# Nanobody mutations against an HTH hxlR-type domain-containing protein

The starting design is a 126-residue nanobody that sits against an HTH hxlR-type domain-containing protein from Bacteroidota, mainly through its CDR3 loop. All structures and outcomes here are computed predictions, untested by experiment.

Target: MKTTISCPLHYTMSLIGTKWKPLVLFHLLDGPLRSGVLQKKVPEISNKMFTQTVRELEKDGLVARKVYPVVPPKVEYKLTSRGLSLKDILKGLDQWGENDLKQ

Starting design: DVQLVESGGGLVQAGGSLRVSCAASGRTSSINSMGWFRQAPGKEREFVAAIRWSDGSTYYADSVKGRFTISRDSAKNTVYLQMNSLKPEDTAVYYCAATEWRATNAYREEELYDYWGQGTQVTVSS

Here is the predicted structure of the unmutated complex.
């Protein structure tokens, strides 16, 4: 997609540039998580916003979703290869925040 | 616990056609997509084609578009790969794969697939 190419960072932010998307992606770096567990790792996120966030990440090919046919239904998310390619970026943001908070 | 069994491989002349099939058994109701990968001697395994089980949407590697067709028989939990206009470079072991993960534009990725068949040899002679 090359519709806005004055700055590649603009493209990146079009995919992950909301408050919630980097947080959800970050917590999936270590493997698949149950929907409820993933949501709890992002405190303050509403059920509606969590659902919208994972739906958009799936639409953009960054996460995959799995539904287990058990009672009650079990849903898991994981990063796709595209989502995992953001690993160093996400860890860098976390490290920058850790360093800045020490000040 | 999904099992995949390929069949239909063999020797065929260049320009010919061959159909391989893959039967799924076990907990097949959880499958979201099935596909085919292939591995030629000395090369990495590569994506060939996939079909989403819910709506029949299909995806193809550029190298096989227009020559190969993936289809399914939902009554038999079986997918097929019809390979037409075969070339010697299509020679490979063809692996069936299945995933319970729903994803957008990720069906080309080996890492999406949890279940794999043992493979069937396709040899295209010149």
């Amino acid at each position: 997609m090359k519709t806005t190419i004055s700055c590649p960072l603009h493209y990146t932010m079009s995919l992950i540039g909301t408050k919630w998307k980097p947080l959800v992606l970050f917590h999936l770096l270590d493997g698949p998580l149950r929907s409820g567990v993933l949501q709890k790792k992002v405190p303050e996120i509403s059920n509606k916003m969590f659902t919208q966030t994972v739906r958009e990440l799936e639409k953009d090919g960054l996460v995959a979703r799995k539904v287990y046919p058990v009672v009650p239904p079990k849903v898991e998310y994981k990063l796709t290869s595209r989502g995992l390619s953001l690993k160093d970026i996400l860890k860098g943001l976390d490290q920058w925040g850790e360093n800045d908070l020490k000040q | 616990d999904v099992q995949l069994v390929e069949s239909g491989g063999g020797l065929v002349q260049a320009g010919g056609s061959l159909r391989v099939s893959c039967a799924a058994s076990g907990r097949t109701s959880s499958i979201n997509s099935m596909g085919w990968f292939r591995q030629a001697p000395g090369k990495e395994r590569e994506f060939v084609a996939a079909i989403r089980w819910s709506d029949g949407s299909t995806y193809y590697a550029d190298s096989v578009k227009g020559r190969f067709t993936i289809s399914r028989d939902s009554a038999k939990n079986t997918v097929y790969l019809q390979m037409n206009s075969l070339k010697p470079e299509d020679t490979a072991v063809y692996y069936c794969a299945a995933t319970e993960w729903r994803a957008t534009n990720a069906y080309r990725e080996e890492e999406l697939y949890d279940y794999w068949g043992q493979g069937t040899q396709v040899t295209v002679s010149s």

Numbering is sequential along each chain. The binder's Trp101 lies across target strand residues Ala64 to Lys66 and Glu76 to Lys78, and reaches Pro32. Beside it, Glu100 forms a salt bridge with target Lys66, and Arg102 with target Glu58. Further along CDR3, Glu109 and Glu111 hydrogen-bond to target Ser81. Each step is compared with the reference, the best design so far.

## Step 1: Arg102→Lys

The predicted verdict on Arg102→Lys is inconsequential. Lysine keeps the backbone hydrogen bond to target Arg65 but only packs against Glu58, losing the salt bridge. A new bridge between binder Asp114 and target Lys66 may compensate. The reference stays.

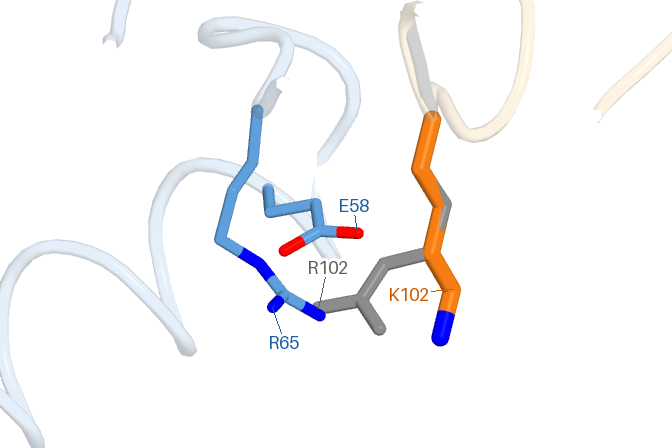
Arg102→Lys beside target Glu58 and Arg65, with the old side chain gray, the new one orange and target residues blue. Here and below, any dashes link polar atoms that lie close in one sampled model; only those that persist from model to model count as bonds in the text.

## Step 2: Ala103→Ser and Tyr113→Ala

In the model, Ala103→Ser with Tyr113→Ala appears to boost binding. Serine still rests on target Ala64 and adds hydrogen bonds to the backbone of Glu58 and Val63, while binder Arg102 loses its salt bridge. Position 113 has no steady target contact before or after. Neither mutation can take sole credit, and both enter the reference.

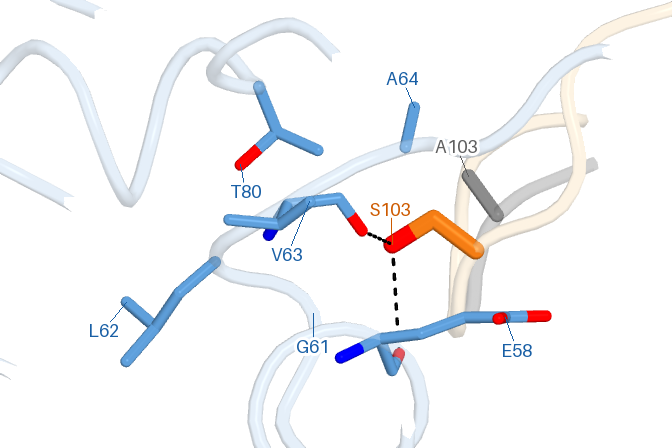
Ala103→Ser near target Glu58, Val63 and Ala64.

## Step 3: Arg102→Ile and Leu112→Pro

Following Arg102→Ile and Leu112→Pro, predicted binding is sharply reduced. Isoleucine keeps the backbone bond to target Arg65, but proline only grazes target Lys78, where leucine lay against both Ala64 and Lys78. Binder Ser103 also loses its hydrogen bonds. Either branched isoleucine or rigid proline could be distorting the loop, and neither is kept.

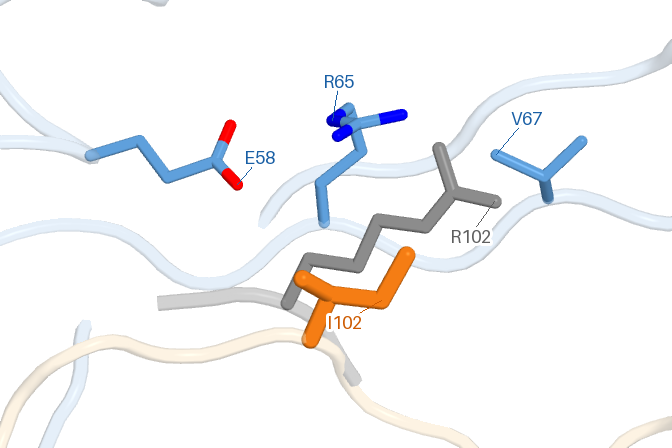
Arg102→Ile beside target Glu58, Arg65 and Val67.

## Step 4: Arg102→Lys

On the current reference, Arg102→Lys again earns a computed verdict of inconsequential. Both residues bond to the backbone of target Arg65 and place a positive charge near it. Arginine stays.

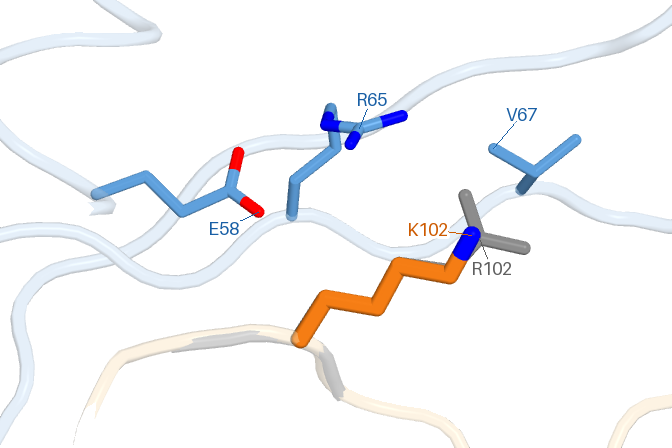
Arg102→Lys beside target Glu58, Arg65 and Val67.

## Step 5: Arg102→Ser and Glu109→Thr

Arg102→Ser with Glu109→Thr appears to compromise modelled binding. Serine gains a hydrogen bond to target Glu58, but threonine gives up glutamate's hold on target Thr80 and Ser81, and binder Leu112 loses its packing. Those losses plausibly outweigh the gain, though the mutations are not separated. Both are dropped.

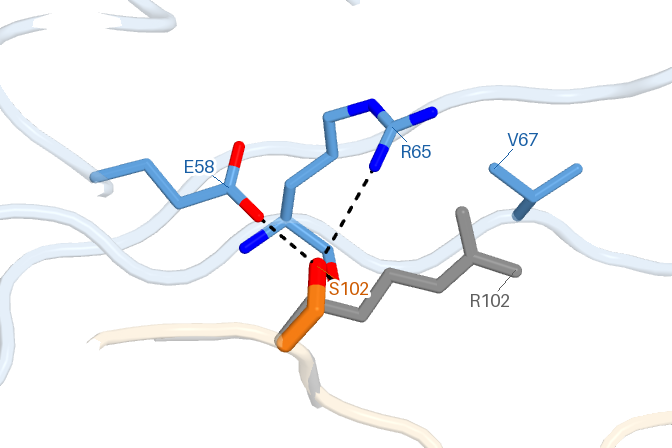
Arg102→Ser beside target Glu58, Arg65 and Val67.

## Step 6: Arg102→Glu and Ser103→Met

After Arg102→Glu and Ser103→Met, expected binding is greatly reduced. The variant cannot be placed reliably, so its contacts are unknown. Methionine may crowd the target backbone where serine fitted, or glutamate may repel target Glu58. The reference stands.

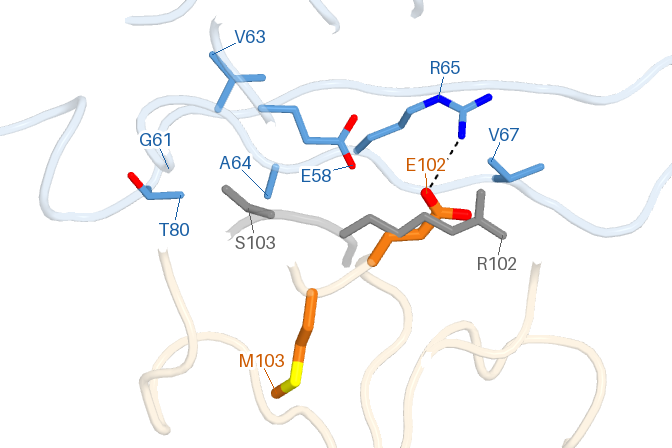
Arg102→Glu and Ser103→Met near target Glu58, Val63, Ala64 and Arg65.

## Step 7: Glu100→Asp

The predicted verdict on Glu100→Asp is strongly detrimental. Glutamate lies along target Lys66 and pairs with its charge, whereas the variant has no dependable binding position. Aspartate has the same charge but is one carbon shorter, which suggests that reach matters here. Glutamate stays.

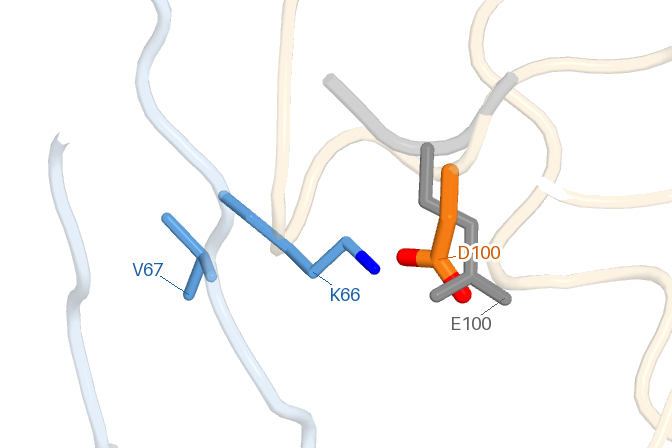
Glu100→Asp, laid onto the earlier design's pose, beside target Lys66 and Val67.

## Step 8: Arg52→Ile

By the prediction, Arg52→Ile appears to boost binding. Neither residue at this CDR2 position steadily touches the target, so contacts do not explain the gain. Isoleucine joins the reference.

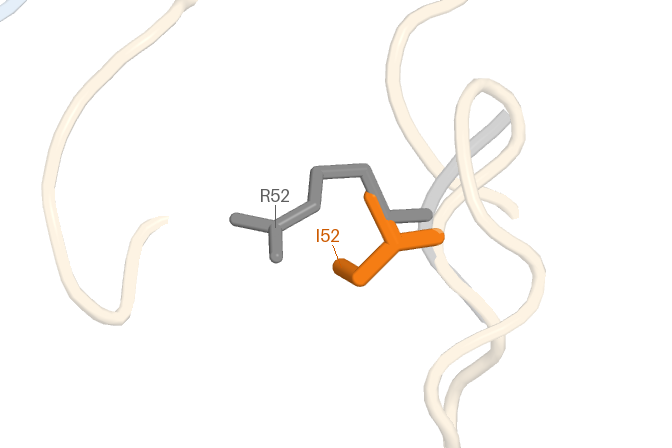
Arg52→Ile, with no target residue close enough to be drawn.

## Step 9: Glu109→Asp

Following Glu109→Asp, computed binding is enhanced. Aspartate leaves target Thr80 but keeps the hydrogen bonds to Ser81. Meanwhile, binder Glu111 gains a salt bridge with target Lys78 and packs against it and Ser81. The shorter side chain may draw this part of the loop closer. It is carried forward.

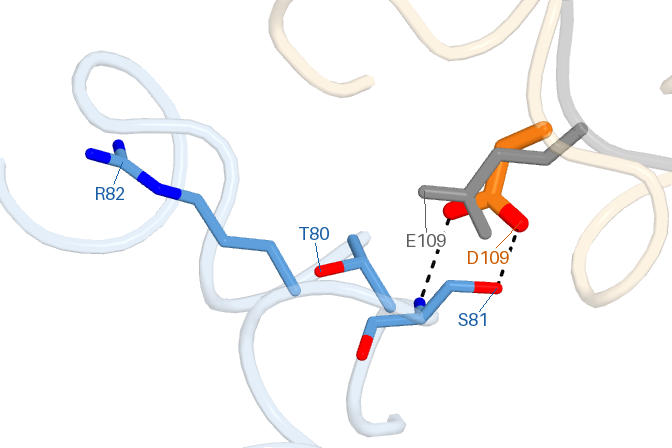
Glu109→Asp beside target Thr80, Ser81 and Arg82.

## Step 10: Arg102→Tyr and Asp109→Glu

For Arg102→Tyr with Asp109→Glu, the modelled verdict is strongly detrimental. Tyrosine keeps the backbone bond to target Arg65 and glutamate still holds target Ser81, but binder Glu111 loses its hydrogen bond, packing and salt bridge with target Lys78. This fits a reversal of step 9, although tyrosine could contribute. Neither is kept.

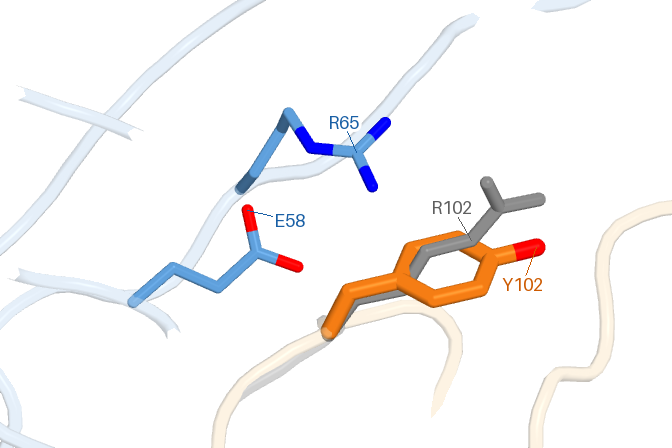
Arg102→Tyr beside target Glu58 and Arg65.

## Step 11: Ser30→Arg

Ser30→Arg appears to compromise predicted binding. In CDR1, serine only brushes target Val67 and Pro69, while arginine rests against Tyr68 and Pro69. The added contact may not repay the cost of confining a long, charged side chain without a salt bridge. Serine stays.

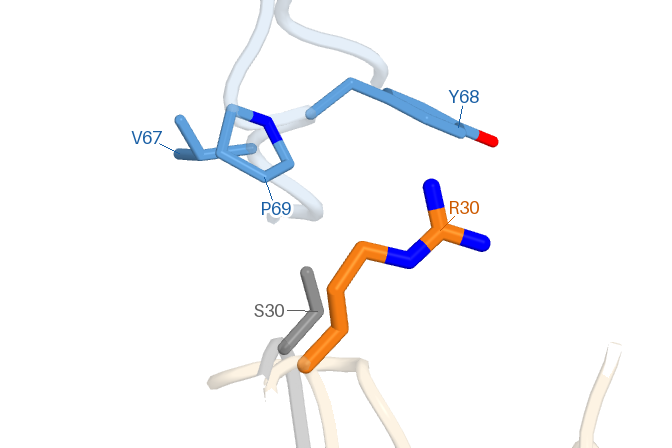
Ser30→Arg near target Val67, Tyr68 and Pro69.

## Step 12: Arg102→Tyr

Following Arg102→Tyr alone, expected binding is essentially unaltered. Tyrosine keeps the backbone bond to target Arg65 and replaces a nearby like charge with packing, while binder Glu100 loses its packing on target Lys66. The drop in step 10 therefore probably comes from Asp109→Glu or from the combination. The reference stands.

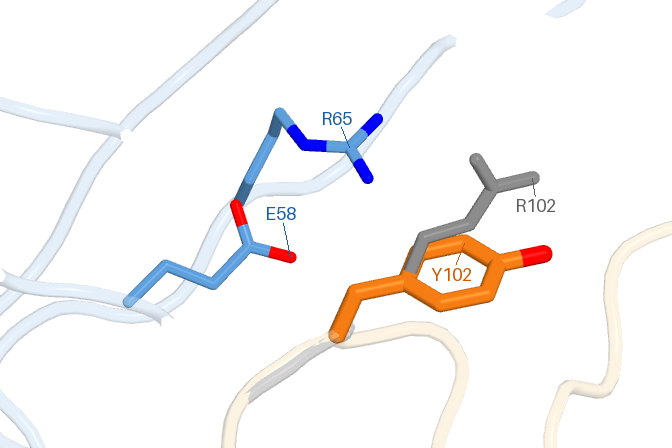
Arg102→Tyr beside target Glu58 and Arg65.

## Step 13: Ser103→Ala

The computed verdict on Ser103→Ala is inconsequential. Alanine still touches target Ala64 but cannot make serine's hydrogen bonds to Glu58 and Val63. Those bonds seem dispensable here, so Tyr113→Ala, never tried alone, may have mattered in step 2. Serine remains.

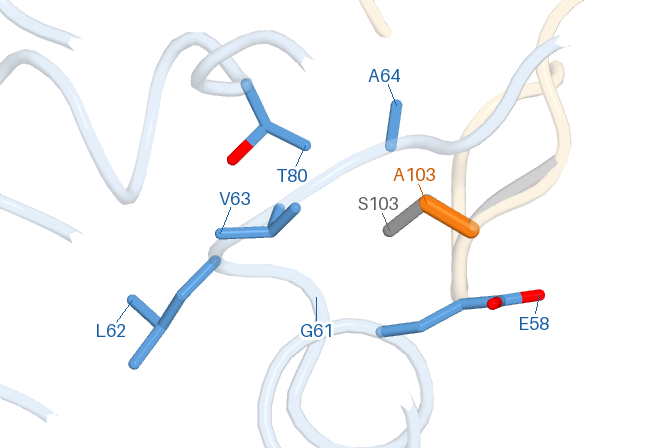
Ser103→Ala near target Glu58, Val63 and Ala64.

## Step 14: Arg27→Phe and Trp101→Gln

In the model, Arg27→Phe with Trp101→Gln appears to compromise binding severely. No trustworthy complex emerges. Arg27 only skims target Pro69, whereas Trp101 covers a broad stretch of the target's strands. Losing its large aromatic ring is the likelier cause, though this is not isolated. Both mutations are discarded.

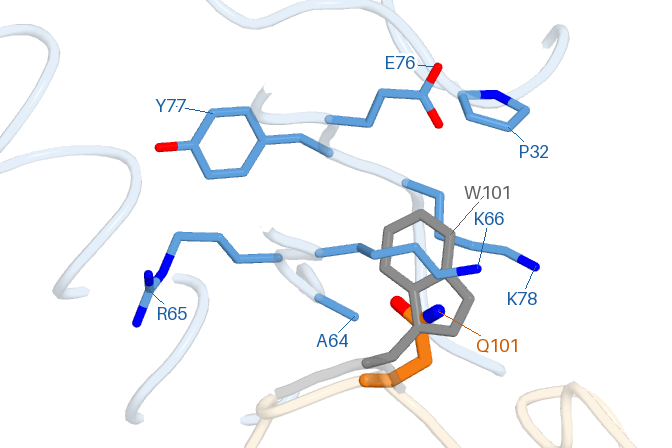
Trp101→Gln, laid onto the earlier design's pose, near target Ala64 to Lys66 and Glu76 to Lys78.

## Step 15: Ser30→Pro

After Ser30→Pro, predicted binding is about the same. Serine's faint contact with target Val67 and Pro69 disappears, suggesting that it contributes little. Proline is not adopted.

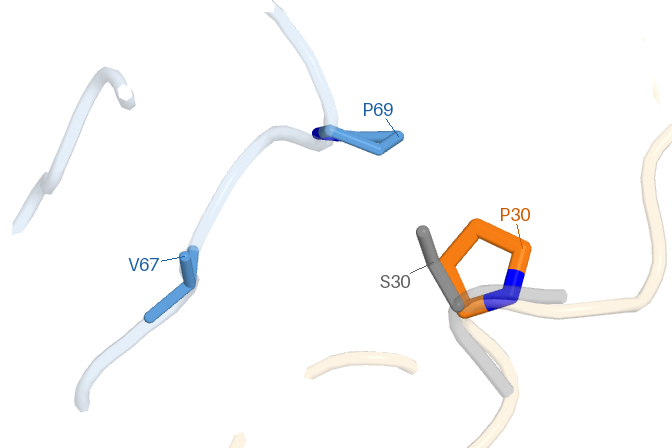
Ser30→Pro near target Val67 and Pro69.

## Step 16: Glu111→Asp and Leu112→Val

The predicted verdict on Glu111→Asp with Leu112→Val is detrimental. Aspartate keeps the backbone bond to target Lys78 and hydrogen-bonds to Ser81, but loses the salt bridge and the packing on Lys78 and Leu84. Valine no longer reaches target Ala64. Either shortening could be responsible, and neither is kept.

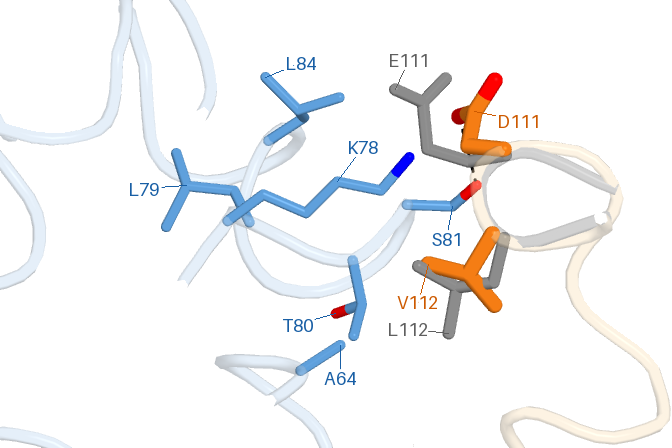
Glu111→Asp and Leu112→Val near target Ala64, Lys78, Ser81 and Leu84.

## Final design: Arg52→Ile, Ala103→Ser, Glu109→Asp and Tyr113→Ala

The best design is the reference from step 9. It has a confidently modelled interface and is predicted to bind far better than the start.

Final design: DVQLVESGGGLVQAGGSLRVSCAASGRTSSINSMGWFRQAPGKEREFVAAIIWSDGSTYYADSVKGRFTISRDSAKNTVYLQMNSLKPEDTAVYYCAATEWRSTNAYRDEELADYWGQGTQVTVSS

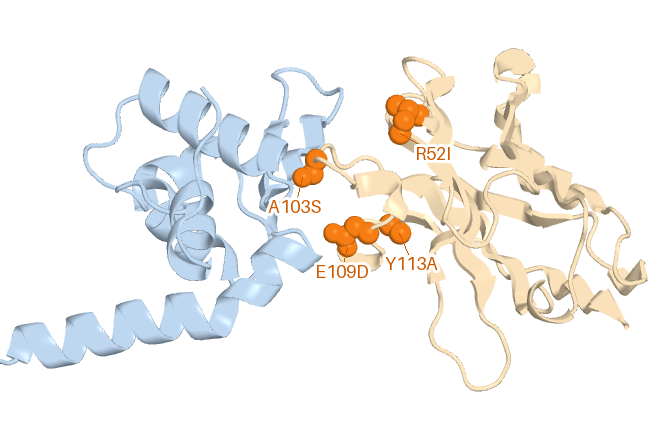
The final complex, with the target pale blue, the binder pale orange and side chains that differ from the start as orange spheres.

## What this target wants

The predictions favor a CDR3 that lays a large aromatic residue, Trp101, across the target's strands and meets its lysines with acids: Glu100 and Asp114 for target Lys66, and Glu111 for target Lys78. Length matters alongside charge. Binder position 100 does better with glutamate, while 109, facing target Ser81, does better with aspartate. Leu112 supplies hydrophobic packing on target Ala64, Lys78 and Thr80.

Binder position 102 bonds through its backbone and accepts arginine, lysine or tyrosine, while 103 suits a small serine or alanine. Away from the contacts, isoleucine is favored over arginine at 52. The predictions argue against arginine at 30, aspartate at 100, and shortening 111 and 112 together. Less certainly, since each came with another mutation, they discourage replacing Trp101, bulk at 103, threonine at 109 and proline at 112.